# Shaping a minibinder against a Flavobacteriales OB-fold protein

The target was an OB-fold protein from Flavobacteriales.

Target sequence: MRAFRKELANGRKAVNKCDENGFMALKSEYMKHLKKVYPDSPYLIDIDFEITAPDLYQAYEANEVSADEQYKGKKIAVTGTIGNIGKDVLDNPYVSLEVGYLQSVNCYFSDENNKIISQLGKREKVTIIGKCKGFTLQNVVIQDCSVN

Starting binder sequence: MKEEILEKIEKRLEEIKKDIKDEGGIEELSELYNLFEKILEDEESSEETKHRASKVLDEISELVKEYKKAN

Backbone model:
Amino acid sequence: MRAFRKELANGRKAVNKCDENGFMALKSEYMKHLKKVYPDSPYLIDIDFEITAPDLYQAYEANEVSADEQYKGKKIAVTGTIGNIGKDVLDNPYVSLEVGYLQSVNCYFSDENNKIISQLGKREKVTIIGKCKGFTLQNVVIQDCSVN
Amino acid sequence: MKEEILEKIEKRLEEIKKDIKDEGGIEELSELYNLFEKILEDEESSEETKHRASKVLDEISELVKEYKKAN
């Protein structure tokens, strides 16, 4: 863990010296290298967007077509307040990031996450990483989630 | 409000019954279940609304049982 953190931090320092186009290319190549050295590391997640649950919900509520063009299919890090923790209809865990009455960002996990999810509580602020699937019925759905 | 959301969701459930499939249909059933559970737990929901929600949750549970038998 310590050696991994140092190597990751050194890579970040190197990419900060480039312009934006060079930054993205250098970041991509360094991430490929780290994945080869640490193939099972959860710290090598390439995130397209960082956003709060209220802002993501508002984007979808304001214009679902525009929000889908920006977020659907993307890997996003969503920060919000836990309103509910439960199991879906197949007994896989989910975490609901509450935005308002019947308004939330619902994050679905595999049962491999049961231990981590069991340690969470309502009203906690968390960041969850997953694939945005867009607006389903009343809520934004994020799949293949992990807790950051 | 709650009645409008209930009607929308009940209509969607009927559509899913006709064409329940792999992960996509199950994901939507989970979203339906989540919404109806919140309505059932809401102290401001009328007893009629809670009864409707409870019936829908039972239907979803039956659909999930059928899905599990096929998979």

All structures and effects on binding described here were inferred by computation, and none was observed experimentally.

## The middle of helix 2 and the target's strands

The first candidate carried S30F, in the binder's helix 2, and predicted affinity decreased sharply. S30 had hydrogen-bonded to the backbone of target V89 and rested against target Y108. With phenylalanine, the binder could not be placed reliably, perhaps because the ring could neither keep that bond nor fit these surroundings. The starting design remained the template, the best design so far.

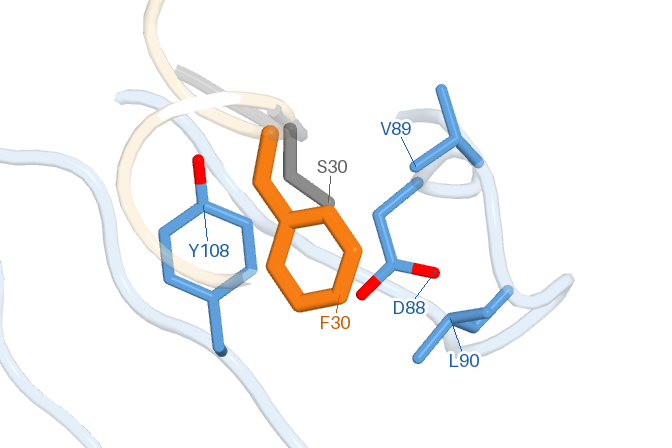
S30F beside target D88, V89, L90 and Y108, with the old side chain gray, the new one orange and target residues blue. These views use one predicted model apiece and draw its polar contacts as dashes; only those that persist from model to model count as bonds in the text.

Combining D19E, E28M and S30E also brought a large decrease in predicted affinity. Binder D19 had made no lasting contact, whereas E28 had leaned on target T136 and S30 had supplied the bond to target V89. No convincing complex emerged, so the loss could not be traced to any one substitution.

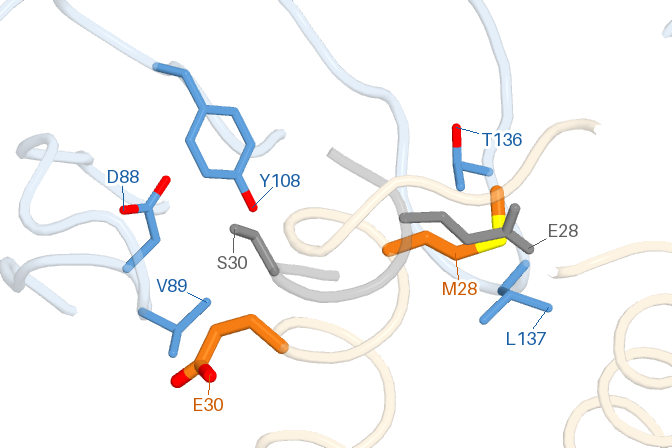
S30E and E28M, with target D88, V89, Y108, T136 and L137.

With N34L, one helical turn beyond S30, predicted affinity increased. The asparagine had hydrogen-bonded to target Y94, while leucine lay against both Y94 and N106 of the target. A nonpolar side chain plausibly suited the tyrosine ring well enough to offset that bond and the one S30 lost to target V89. This candidate became the template.

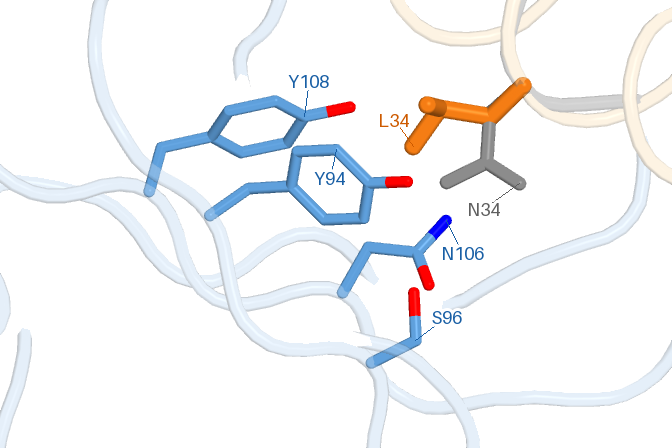
N34L among target Y94, S96, N106 and Y108.

## Contacts with the target's loops

Predicted affinity decreased when I5L, E28Q and L29T were introduced together. In helix 1, L5 kept the contact with target L102 and added Q138. In helix 2, Q28 held on to target T136 but lost L137, while position 29 still only grazed target V89. Poorer coverage of the hydrophobic L137 was one possible cause, though the substitutions were not separated.

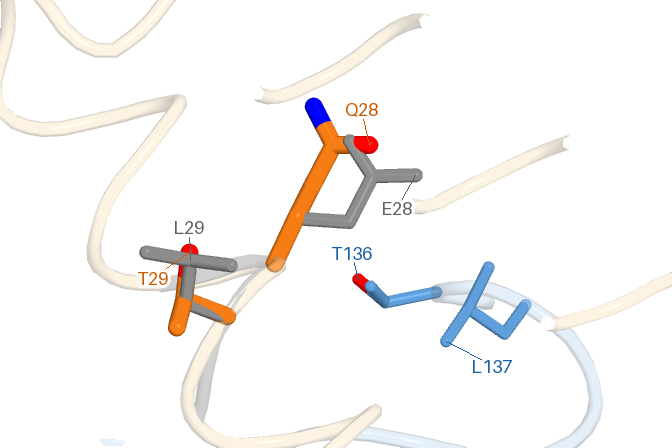
E28Q and L29T, shown with target T136 and L137.

The next candidate combined K8W, L32D and V64Y, one in each helix, and predicted affinity decreased steeply. Binder K8 had bonded to the backbone of target L137, L32 had packed against that same leucine, and V64 had met target V89. No trustworthy binding arrangement remained. A carboxylate beside a hydrophobic residue was a likely liability, but either new aromatic ring could also have interfered.

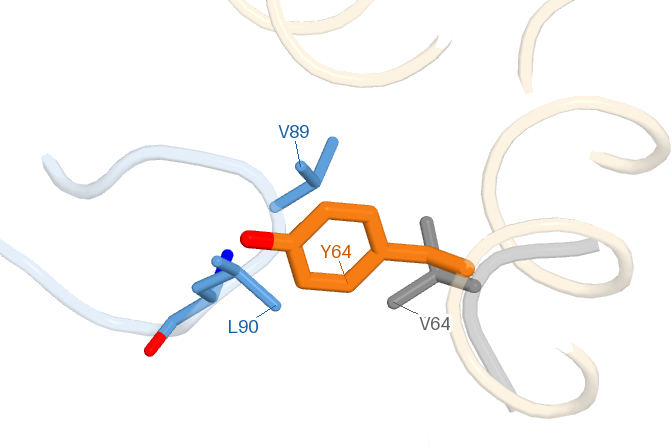
V64Y laid onto the earlier design's pose, near target V89 and L90.

Pairing L35T with V64M decreased predicted affinity. Binder L35 had nestled among target L102, L137 and Q138, but the shorter, more polar threonine only brushed L102 and N139. Binder M64 still met target V89, which made lost packing at position 35 the likelier explanation. New hydrogen bonds from binder E31 and K38 did not make up the difference.

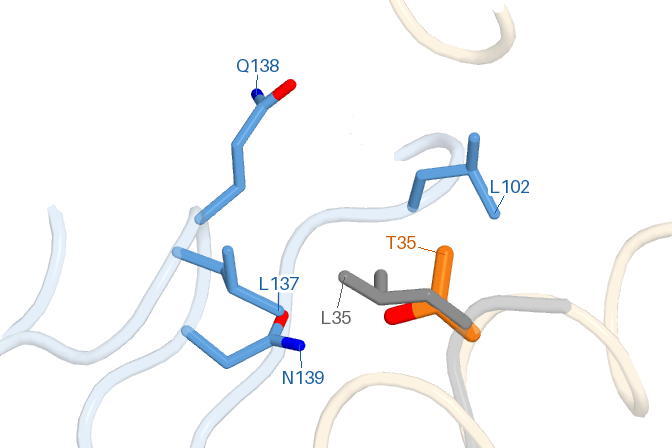
L35T with target L102, L137, Q138 and N139.

## The rim of the interface

E37K, in helix 2, left predicted affinity essentially unchanged. Glutamate and lysine each made only glancing contact with target Y94, and binder Y67 lost its packing against target L90. Reversing the charge at this peripheral site seemed to matter little by itself, and the template was kept.

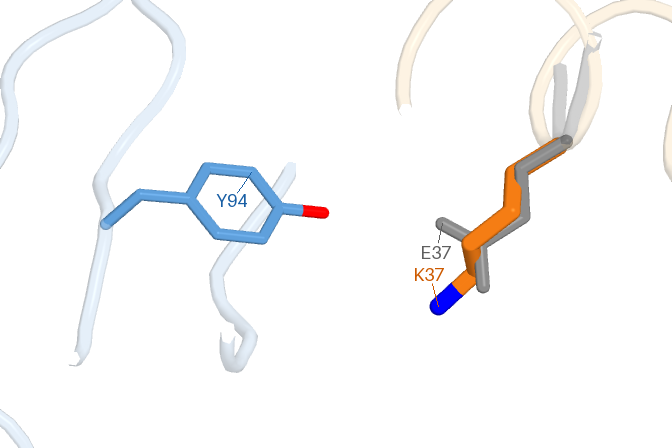
E37K next to target Y94.

When L6I accompanied E37K, predicted affinity again held about level. Position 6, in helix 1, had no persistent contact in either form, and K37 skimmed target K87 and Y94. Binder L34 and K38 gained contacts while S30 and D42 lost theirs, possibly an even trade. The pair was not adopted.

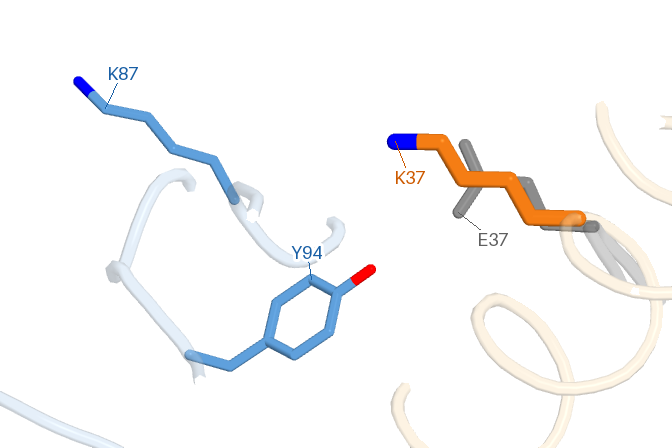
E37K with target K87 and Y94.

S61A, in helix 3, made no appreciable difference to predicted affinity. Neither serine nor alanine engaged the target steadily, so the hydroxyl appeared dispensable. The template kept its serine.

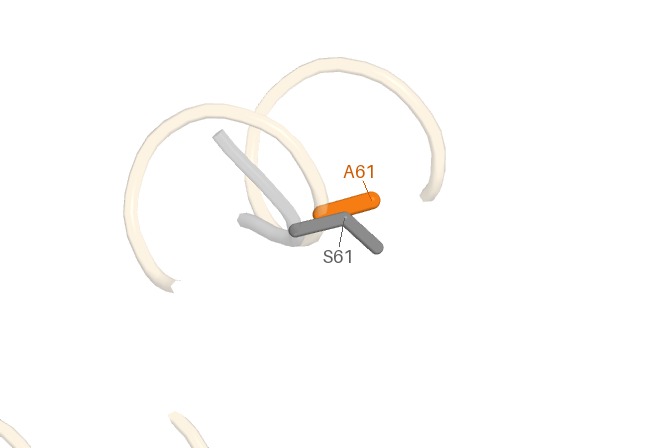
S61A, with no target residue near enough to be drawn.

I9L together with E37K increased predicted affinity. Unlike isoleucine, L9 reached from helix 1 to touch target L102 and Q138 lightly, while K37 brushed target K87. Target D88 gained a hydrogen bond from binder S30 and packing from L34, although some other contacts lapsed. Since E37K alone had been neutral, I9L appeared to make the difference, at least alongside lysine, perhaps by adjusting how the helices sat. Both substitutions entered the template.

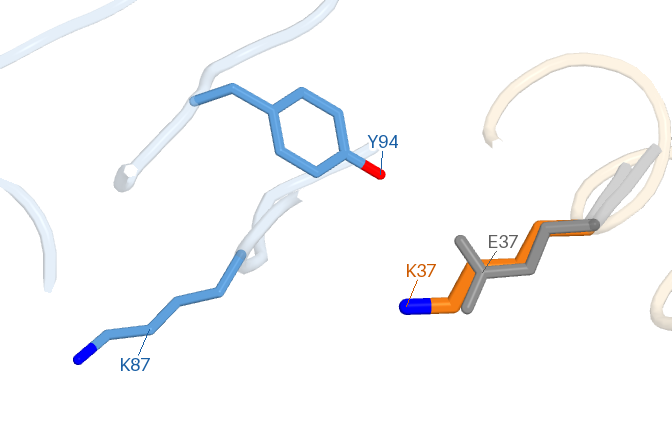
E37K near target K87 and Y94.

## The binding face of helix 2 and its neighbours

Y33H with the reversion L34N produced little change in predicted affinity. Histidine packed against target V89 as tyrosine had. N34 lost target D88 but stayed against Y94 and hydrogen-bonded to Y108, and binder K38 gained a bond to target S96. These polar contacts may have compensated, suggesting that leucine's earlier advantage depended on its setting. The template retained Y33 and L34.

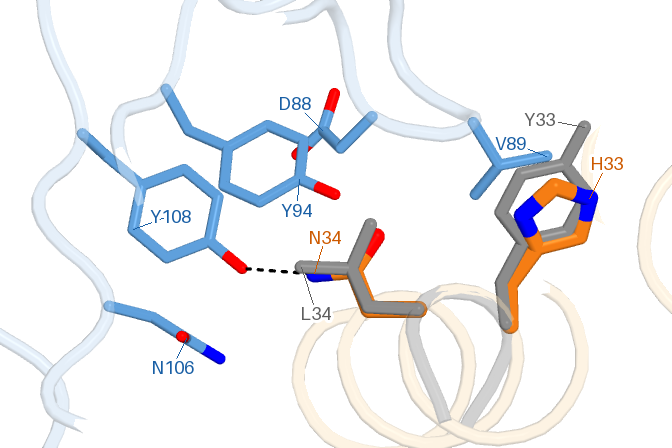
L34N and Y33H amid target D88, V89, Y94, N106 and Y108.

For L9I plus K37M, predicted affinity decreased markedly. Both positions lost their light contacts, and binder S30 and L34 let go of target D88. This fitted the idea that L9 and K37 helped seat the binder, although such slight direct contacts hardly explained the size of the drop.

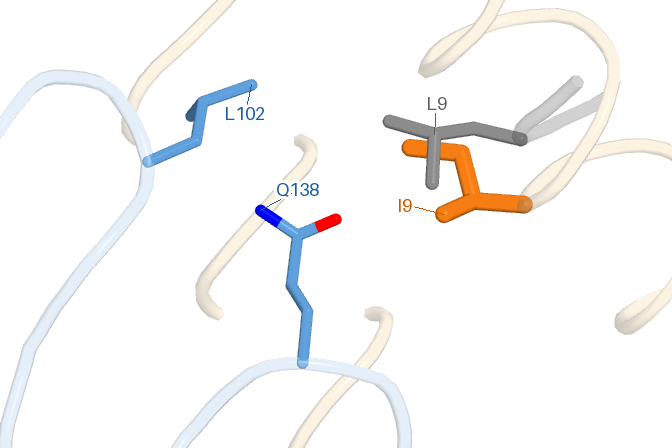
L9I, shown with target L102 and Q138.

The adjacent substitutions L34M and L35I decreased predicted affinity. M34 stayed on target Y94 and exchanged D88 for N106 and Y108, while I35 stayed on target L102 and exchanged Q138 for L137. The bond from binder S30 to target D88 also disappeared. Both side chains remained hydrophobic, so shape probably mattered as well as hydrophobicity.

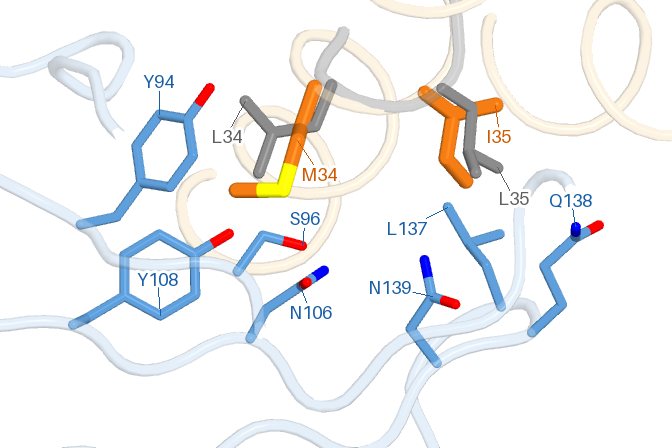
L34M and L35I with target Y94, N106, Y108, L137, Q138 and nearby residues.

A candidate bearing E31L and S61Y showed a large decrease in predicted affinity. Binder E31 had hydrogen-bonded to target N106 and Y108. Leucine preserved packing against target T136 and L137 but could make neither bond, while Y61, like serine, scarcely reached target V89. Depriving the target's polar groups of their partner seemed the likelier cause, though E31L was never tested alone.

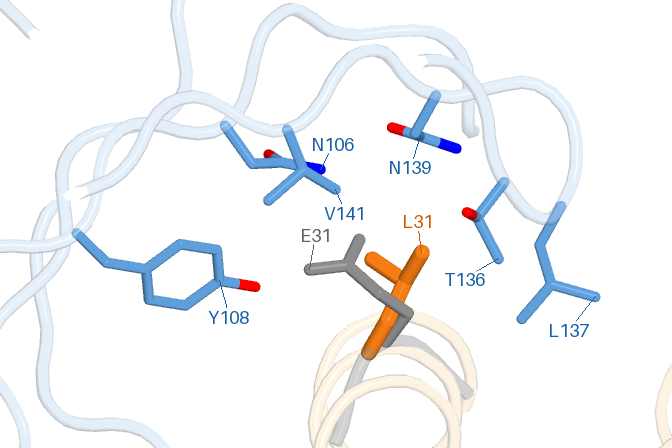
E31L surrounded by target N106, Y108, T136, L137, N139 and V141.

S30F was then made in the current template, and predicted affinity stayed about the same. The ring gave up serine's bond to target D88 and spread across target D88, V89, Y94 and Y108, while binder I26, Y33 and L34 lost contacts with target residues 88 to 90. The substitutions adopted since the start had apparently made phenylalanine tolerable, but the template was unchanged.

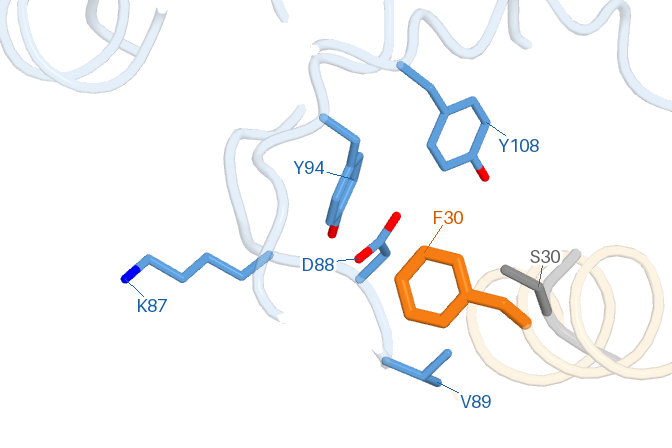
S30F with target K87, D88, V89, Y94 and Y108.

With L35A and K38I, predicted affinity decreased greatly. Alanine lost target Q138 and hardly reached L102. Isoleucine still lay against target L102 but could not replace lysine's hydrogen bond to target S104. Either loss could have mattered, though the result echoed the earlier candidate that had shortened binder L35.

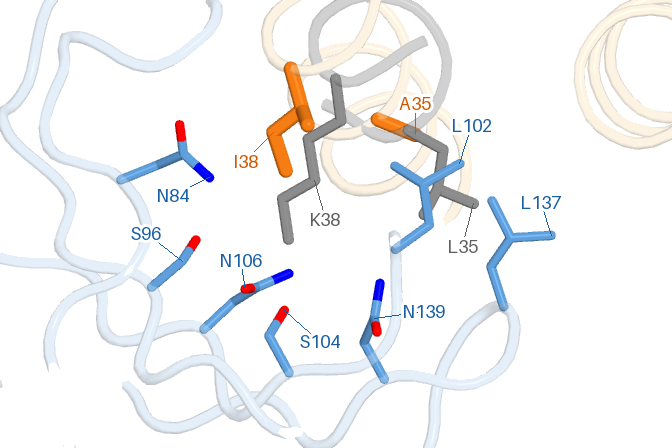
K38I and L35A, with target residues including S96, L102, S104 and L137.

G24V, S30F and S54E together increased predicted affinity. F30 traded serine's hydrogen bond for packing against target D88, V89, L90 and Y108, while binder Y33 gained target D88 and binder L34 gained target N106. Neither position 24 in helix 2 nor position 54 in helix 3 contacted the target steadily, before or after. Yet S30F alone had been neutral, so one or both presumably helped indirectly, perhaps through helix stability or positioning. All three were carried into the template.

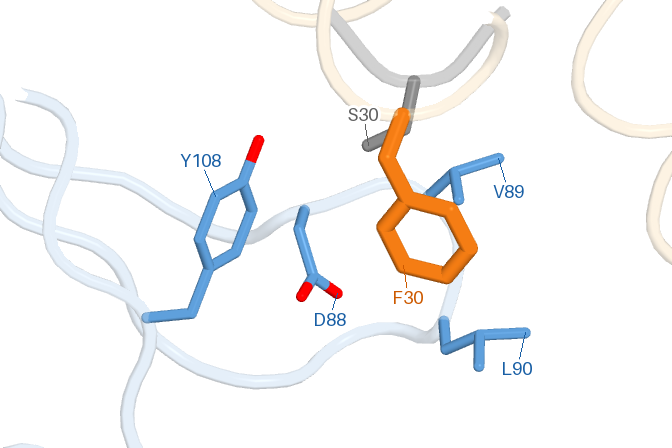
S30F against target D88, V89, L90 and Y108.

Introducing E28W, L32Y and S61W decreased predicted affinity substantially. W28 met target T136 instead of L137, Y32 remained on L137, and W61 pressed against target V89. The binder shifted, separating its R12 and E31 from target L137 and its F30 from target L90. The combined aromatic bulk may have been more than the original arrangement could accommodate.

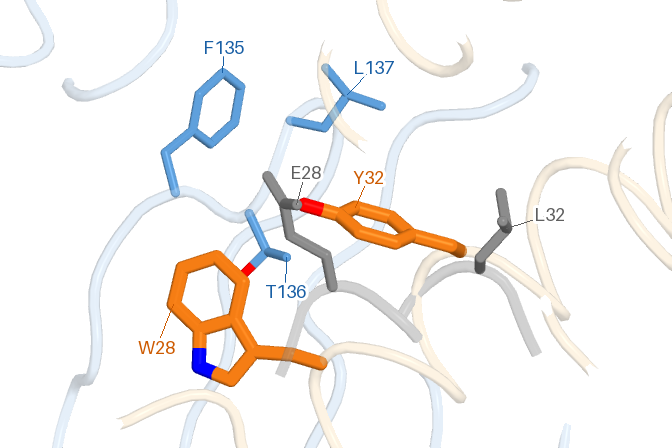
E28W and L32Y beside target F135, T136 and L137.

## The interface as a whole

The best design was the template carrying I9L, G24V, S30F, N34L, E37K and S54E. Its interface was modelled with confidence, and its predicted affinity was far above that of the starting binder.

Final binder sequence: MKEEILEKLEKRLEEIKKDIKDEVGIEELFELYLLFKKILEDEESSEETKHRAEKVLDEISELVKEYKKAN

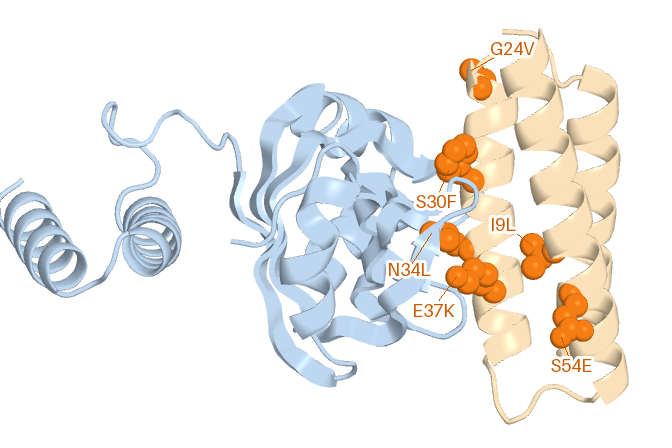
The whole final complex, with the target pale blue, the binder pale orange and side chains that differ from the start as orange spheres.

The predictions favored an interface carried by binder helix 2, with a polar anchor amid hydrophobic packing. Glutamate at 31 supplied that anchor, bonding to target N106 and Y108. Leucines at 32 and 35 and isoleucine at 39 covered the target loops bearing L102, L137 and Q138. Leucine at 34 suited target Y94, although asparagine served comparably alongside H33. Aromatic side chains at 30 and 33 lay over target D88 and V89, but F30 was tolerated only after other changes.

At the rim, the favored binder paired L9 with K37, which in the final model bonded to the backbone of target K87. Binder K38 lay against target L102, and binder E41 bonded to target N84. Helix 1 added packing against target Y101 and L137, and helix 3 against target V89 and L90.

The predictions disfavored candidates that removed the carboxylate at binder position 31, shortened or reshaped L35, replaced E28, or put a charge or a large ring at 32. Each of those warnings came from combined substitutions, so none was established for a single position alone.